# Helical contacts between a minibinder and a HigA antidote protein

The target is an addiction module antidote protein of the HigA family, from Alphaproteobacteria.

Target sequence: MSEGQLAKRLDVPRTRIERLTKQTTSLTVDTALRLSRFFGTTPEYWLNMQSSYDLANANVDVSAIKPLEMV

Starting minibinder: PLLSHMSSEERLRLVDMLIQELKTKVQEDEKNGGKNGAQMYKIFLKMLKRILEIEAAGAGAEEEEEEEDADEAAERAALAKRHNQ

The predicted pose of the binder on its target:
Amino acid sequence: MSEGQLAKRLDVPRTRIERLTKQTTSLTVDTALRLSRFFGTTPEYWLNMQSSYDLANANVDVSAIKPLEMV
Amino acid sequence: PLLSHMSSEERLRLVDMLIQELKTKVQEDEKNGGKNGAQMYKIFLKMLKRILEIEAAGAGAEEEEEEEDADEAAERAALAKRHNQ
């Protein structure tokens, strides 16, 4: 009937929360600001957590790239 | 699932408990410098998924209706076939 209680408390559509759980979207700055307000953290905490997760799960082959030498 | 048999009040309490647990976990992790970020994000997503499942069981009397709606649609189609036959 109504949107989920958590989505309502965050003032976002339920589908935003669903997309996060399904990993079909990234945690945006907008969502980070809402989560920080709701949970009493900094917004940076949430953005850093997303970045850490993305790095841990990255599957990018960079072996063809040579490090830049200092001139 | 057992969640579909809980009262609305029981489901709200469970959701509140999970939200409070999540709050405690993220605040403690932030105090510790957020050094378990990848693990914490996995925990966060898992707890969100659980909260959605419990809320869906509340709306899941409606989502059981949604499964029943798919079943009702199948029954409705079957009924329509009988009338056409």

All structures and binding outcomes here are computed predictions, and none comes from an assay.

## The second helix and its acidic stretch

The first mutant carries D71->E, in an acidic stretch of the binder's second helix where D71 has no lasting contact with the target. The modelled interaction is essentially unchanged. E71 finds no partner either, and the starting design remains the baseline.

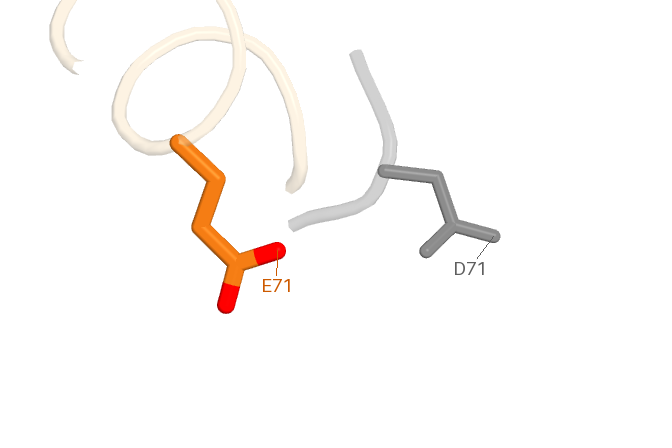
D71->E, with the old binder overlaid on the new pose, the old side chain gray and the new one orange; target residues, blue in the close-ups, are too distant to appear here. In every panel, a dashed line is a polar contact in that particular model; the text goes by what most predictions agree on, which may be fewer bonds.

The next mutant combines Y41->W, F44->G and A56->Q in the same helix. Y41 lies against target L27, M49, Q50 and Y53 and hydrogen-bonds to Q50; F44 rests on target L35 and W46; A56 grazes target R14. By the model, this mutant is far less likely to bind, and it is dropped. No reliable pose emerges. Glycine removes a large hydrophobic anchor and tends to loosen helices, though the bulkier tryptophan or the glutamine may also contribute.

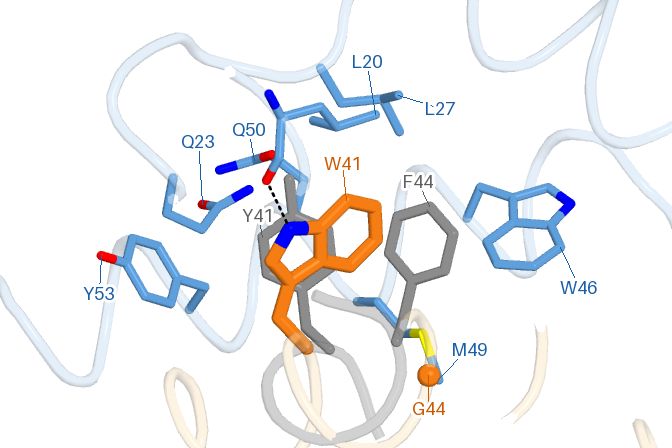
Y41->W and F44->G with target L20, Q23, L27, W46, M49, Q50 and Y53.

K42->A shortens a binder side chain that leans on target Y53. Predicted binding holds level, so the baseline stays. Alanine still reaches Y53, and binder L12 picks up target Q5. The lysine's length and charge appear dispensable.

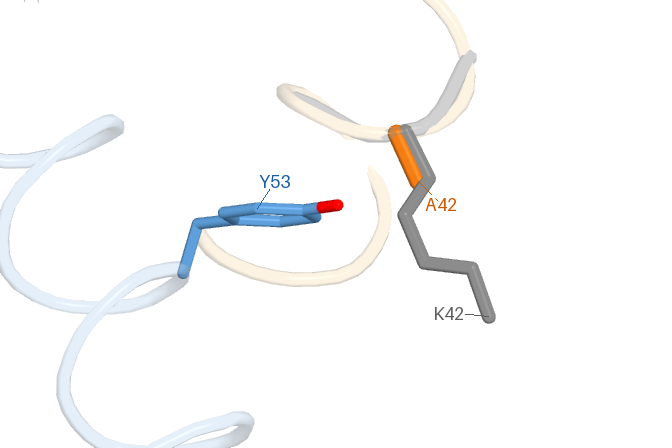
K42->A beside target Y53.

Y41->M alone replaces the ring that meets target L27, M49, Q50 and Y53, along with its hydrogen bond to Q50. The modelled interaction gets stronger, and this mutant becomes the baseline. M41 touches only target M49 and Y53, but binder F44 now also reaches target M49, and binder L45 reaches target Y53. A flexible, nonpolar chain may let these neighbors settle more closely than the rigid ring does, outweighing the lost hydrogen bond.

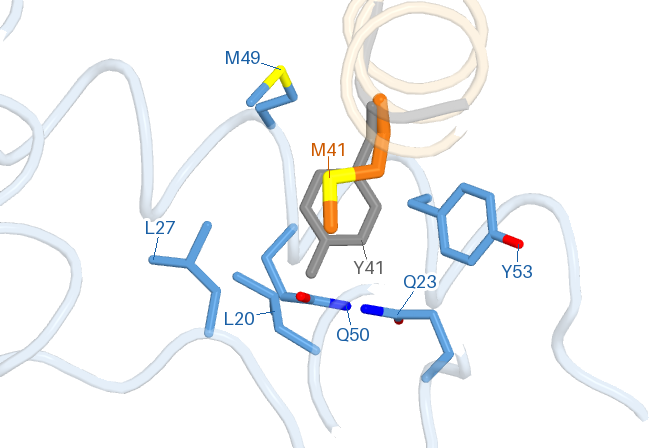
Y41->M among target L20, Q23, L27, M49, Q50 and Y53.

E63->L puts a hydrophobic residue in the acidic stretch, where E63 has no regular target partner. The mutant is about as likely to bind, by the model, and is not kept. The leucine likewise has no target surface to rest on.

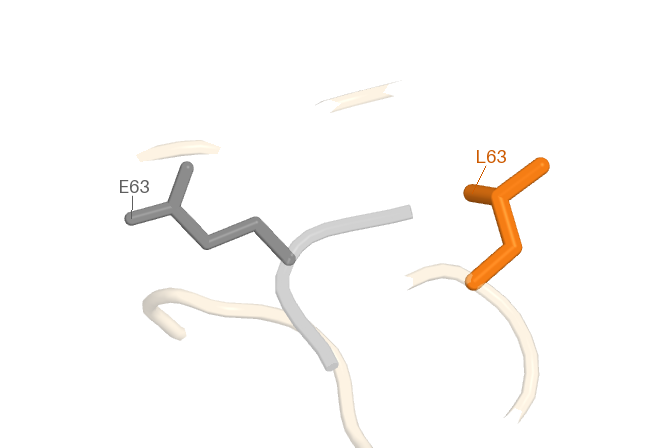
E63->L, with the old binder overlaid on the new pose and no target residue near enough to show.

## The hydrophobic face and its surroundings

K23->R and V26->A in the first helix come together with M41->S. Binder K23 touches target F39, V26 nestles among target F39, T41, Y45 and W46, and M41 meets target M49 and Y53. The modelled interaction gets much weaker, leaving the baseline in place. R23 and S41 keep their predecessors' partners, while A26 retains only Y45 and W46. Binder A38 and K42 also let go of target S52 and Y53. A small polar serine may cover this hydrophobic patch poorly, but its effect cannot be separated from the others.

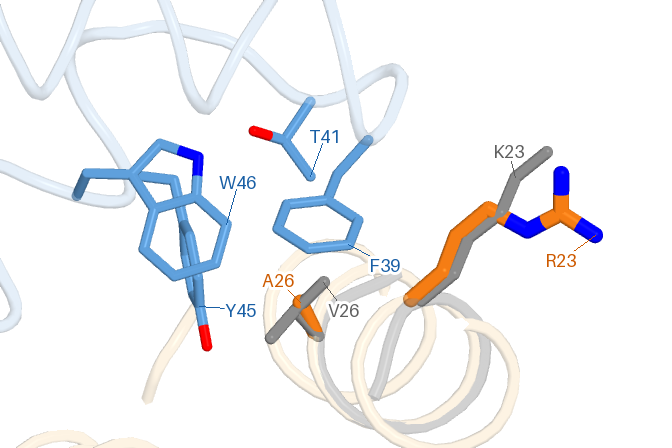
V26->A and K23->R with target F39, T41, Y45 and W46.

D71->E returns, now on the M41 baseline, where D71 still lacks a consistent contact. The model finds the mutant neither more nor less likely to bind. E71 does reach target P13, and binder L48 meets target L6, but these contacts bring no evident benefit and the substitution is left behind.

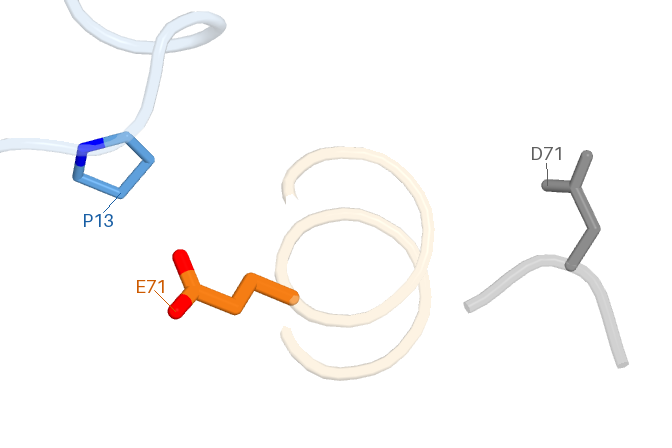
D71->E near target P13, with the old binder overlaid on the new pose.

E64->S removes a charge from another binder position with no stable hold on the target. Predicted binding stays about the same, and so does the baseline. Serine is equally unattached, suggesting that this charge matters little to recognition.

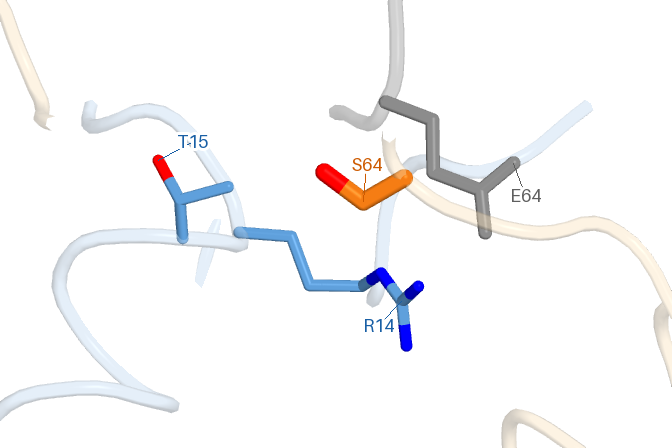
E64->S with target R14 and T15, the old binder overlaid on the new pose.

F44->Y, L48->P and I51->Y alter successive turns of the second helix. F44 sits against target L35, W46 and M49, L48 against target I17, and I51 just brushes target L6. The mutant is far less likely to bind, by the model, and is discarded. It has no dependable pose. A mid-helix proline breaks backbone hydrogen bonding and is a plausible cause, although either tyrosine could also crowd the interface.

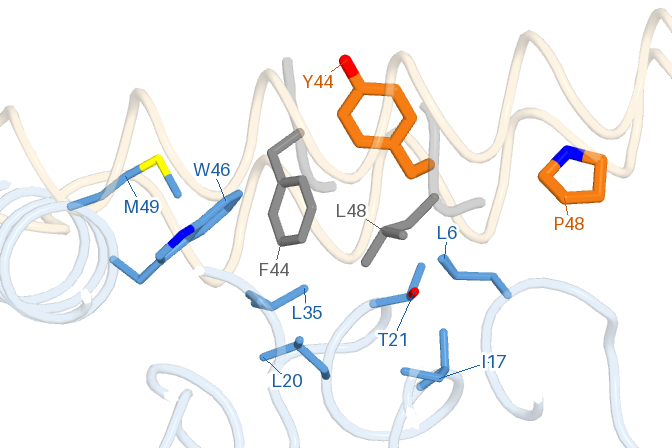
F44->Y and L48->P, overlaid on the earlier design's pose, with target L6, I17, L20, T21, L35, W46 and M49.

## Around target Y45 and Y53

Another mutant joins D16->Y, E30->I and M41->L. In the baseline, D16 has no persistent partner, and M41 touches target M49 and Y53. E30 lies on target T41 and Y45 and hydrogen-bonds to target T42, including its backbone. The modelled interaction gets weaker, so none of these is adopted. Y16 stays free, L41 adds target Q50, and I30 keeps the packing but cannot make the hydrogen bonds. The binder shifts, gaining some contacts while F44 and L45 lose theirs with target M49 and Y53. The missing hydrogen bonds or leucine's branched shape could be responsible.

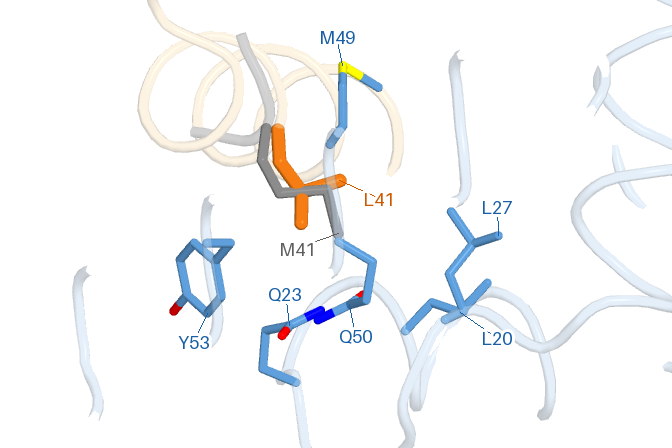
M41->L among target L20, Q23, L27, M49, Q50 and Y53.

L45->M changes a binder residue lying against target Q23 and Y53. The prediction hardly moves, and the baseline stands. M45 adds target T21 and binder E72 forms a salt bridge with target R19, while binder M40 and F44 lose target M49. These gains and losses may cancel.

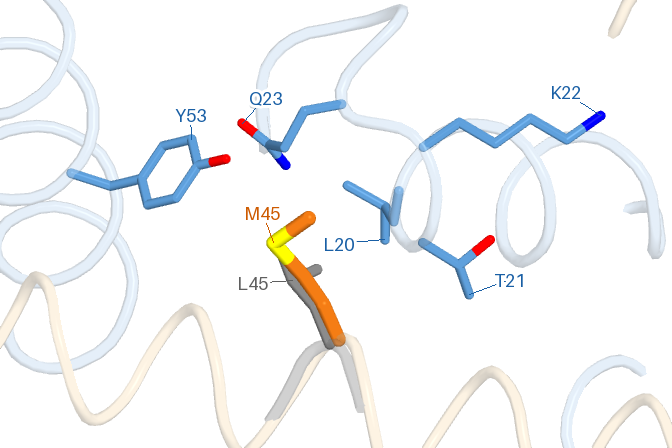
L45->M with target L20, T21, K22, Q23 and Y53.

D29->T, E30->Q and M40->Q all introduce neutral polar side chains. D29 hydrogen-bonds to target Y45 and rests on it, E30 holds target T42 while touching T41 and Y45, and M40 meets target M49. By the model, the mutant is less likely to bind, and it is set aside. The new residues still touch the same surfaces, but the hydrogen bond to Y45 disappears and only the backbone bond to T42 survives. Binder V26 also loses target F39. The carboxylates are probably better acceptors here, though Q40 may share the blame.

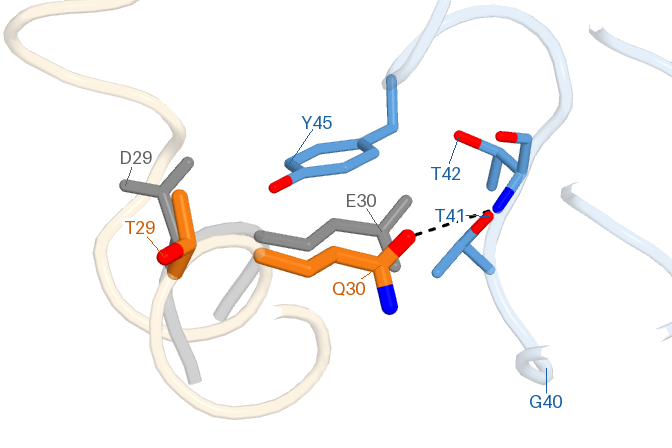
E30->Q and D29->T with target G40, T41, T42 and Y45.

V26->E is tested with G37->A and A38->G, near the start of the second helix. V26 is surrounded by target F39, T41, Y45 and W46; G37 skims target M49 and S52; A38 touches S52. The modelled interaction weakens sharply, and the baseline is retained. The model cannot place this mutant with confidence. Burying a charge among aromatic rings is a likely cost, and moving the glycine may also disturb the helix.

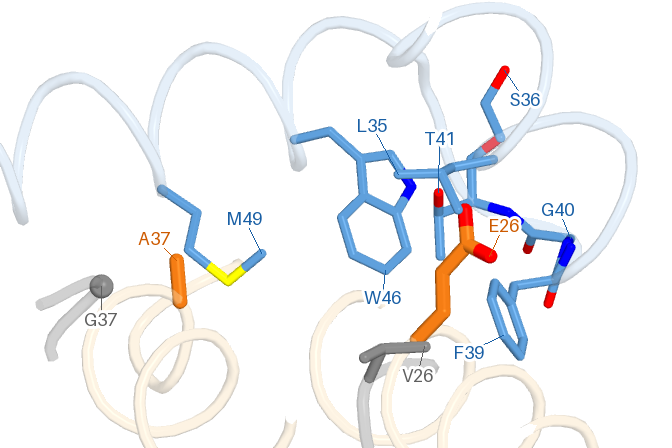
V26->E and G37->A, overlaid on the earlier design's pose, with target L35, S36, F39, G40, T41, W46 and M49.

## The flanks of the interface

V15->A, D29->F and L52->W span both helices. V15 lightly touches target Q5, and D29 hydrogen-bonds to target Y45. L52 lies on target I17 and E18, with a backbone hydrogen bond to target R14. This mutant is less likely to bind, by the model, and goes no further. A15 has no regular contact, F29 rests on target Y45 and M49, and W52 keeps I17 and E18, but both hydrogen bonds are gone. Binder V26 loses target Y45 and F44 loses target M49, while binder D16 gains a salt bridge to target R9. The large rings may displace their neighbors.

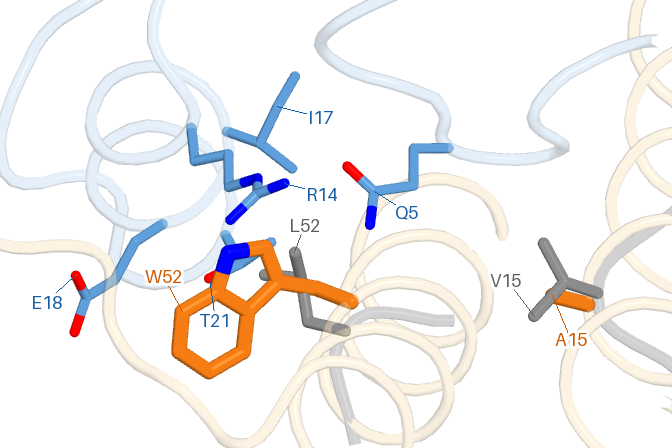
L52->W and V15->A with target Q5, R14, I17, E18 and T21.

F44->M, L52->Y and A56->M all fall in the second helix. F44 contacts target L35, W46 and M49, L52 engages target R14, I17 and E18, and A56 only grazes R14. The modelled interaction gets far weaker, and the baseline is unchanged. In a shifted pose, M44 loses L35, Y52 merely brushes target M1 and R14, and M56 is unattached. Binder A38, L45 and L48 also lose partners. A smaller anchor at 44 and a bulkier residue at 52 may together unseat the helix.

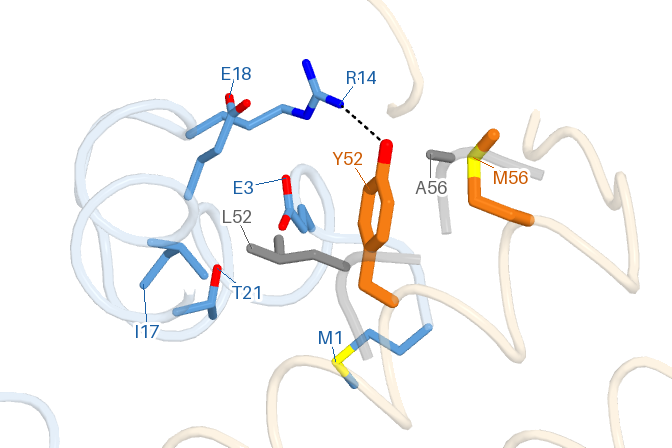
L52->Y and A56->M with target M1, E3, R14, I17, E18 and T21.

L22->I, V26->A and G37->P form the next combination. L22 touches target F39, V26 meets target F39, T41, Y45 and W46, and G37 skims target M49 and S52. By the model, the mutant is more likely to bind, and it becomes the baseline. I22 keeps F39, A26 keeps Y45 and W46, and P37 sits against M49 and S52. Binder L12 and I19 gain target Q5 and F39, while L48 trades target I17 for L20. Proline near a helix's start can stiffen it while adding nonpolar surface, though no substitution is isolated here. V26->A is evidently tolerable in this setting, which casts more suspicion on M41->S or K23->R in the earlier mutant that shared it.

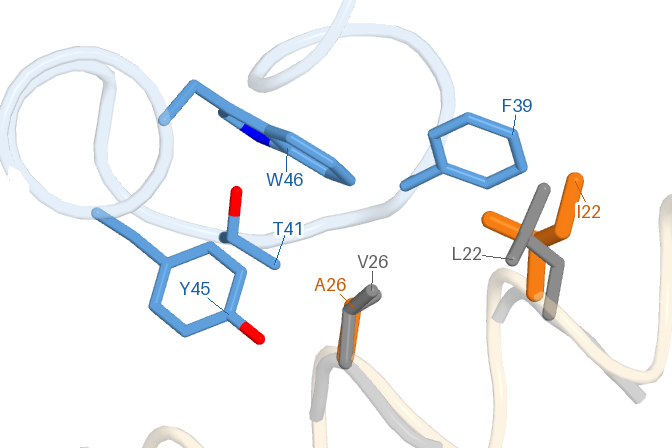
V26->A and L22->I with target F39, T41, Y45 and W46.

## The interface as a whole

The best design carries L22->I, V26->A, G37->P and Y41->M. By the model, it is far more likely to bind than the starting design, and its interface is predicted with confidence.

Final minibinder: PLLSHMSSEERLRLVDMLIQEIKTKAQEDEKNGGKNPAQMMKIFLKMLKRILEIEAAGAGAEEEEEEEDADEAAERAALAKRHNQ

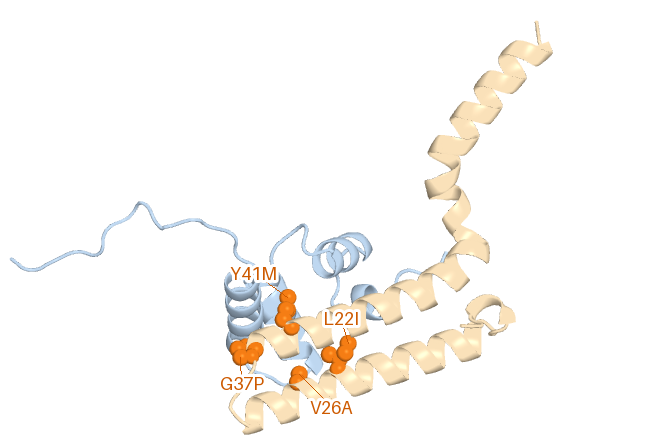
The final complex, with the target pale blue, the binder pale orange and side chains that differ from the start as orange spheres.

The predictions favor two intact helices with closely fitted nonpolar side chains. On the first, binder I19 and I22 cover target F39, and a small nonpolar residue at 26 meets target Y45 and W46. Acidic binder residues at 29 and 30 appear worth keeping for their hydrogen bonds to target Y45 and T42.

On the second helix, the clearest preference is methionine over tyrosine at binder position 41, facing target M49 and Y53. The favored design also has P37 against target M49 and S52, F44 on target L35 and W46, and leucines at 45, 48 and 52 along the surface around target T21. Single substitutions at binder positions 42, 45, 63, 64 and 71 make little predicted difference.

On the evidence of combined substitutions, the predictions favor avoiding a charge at binder position 26, serine at 41, replacement of F44, proline at 48 and large aromatic rings at 52.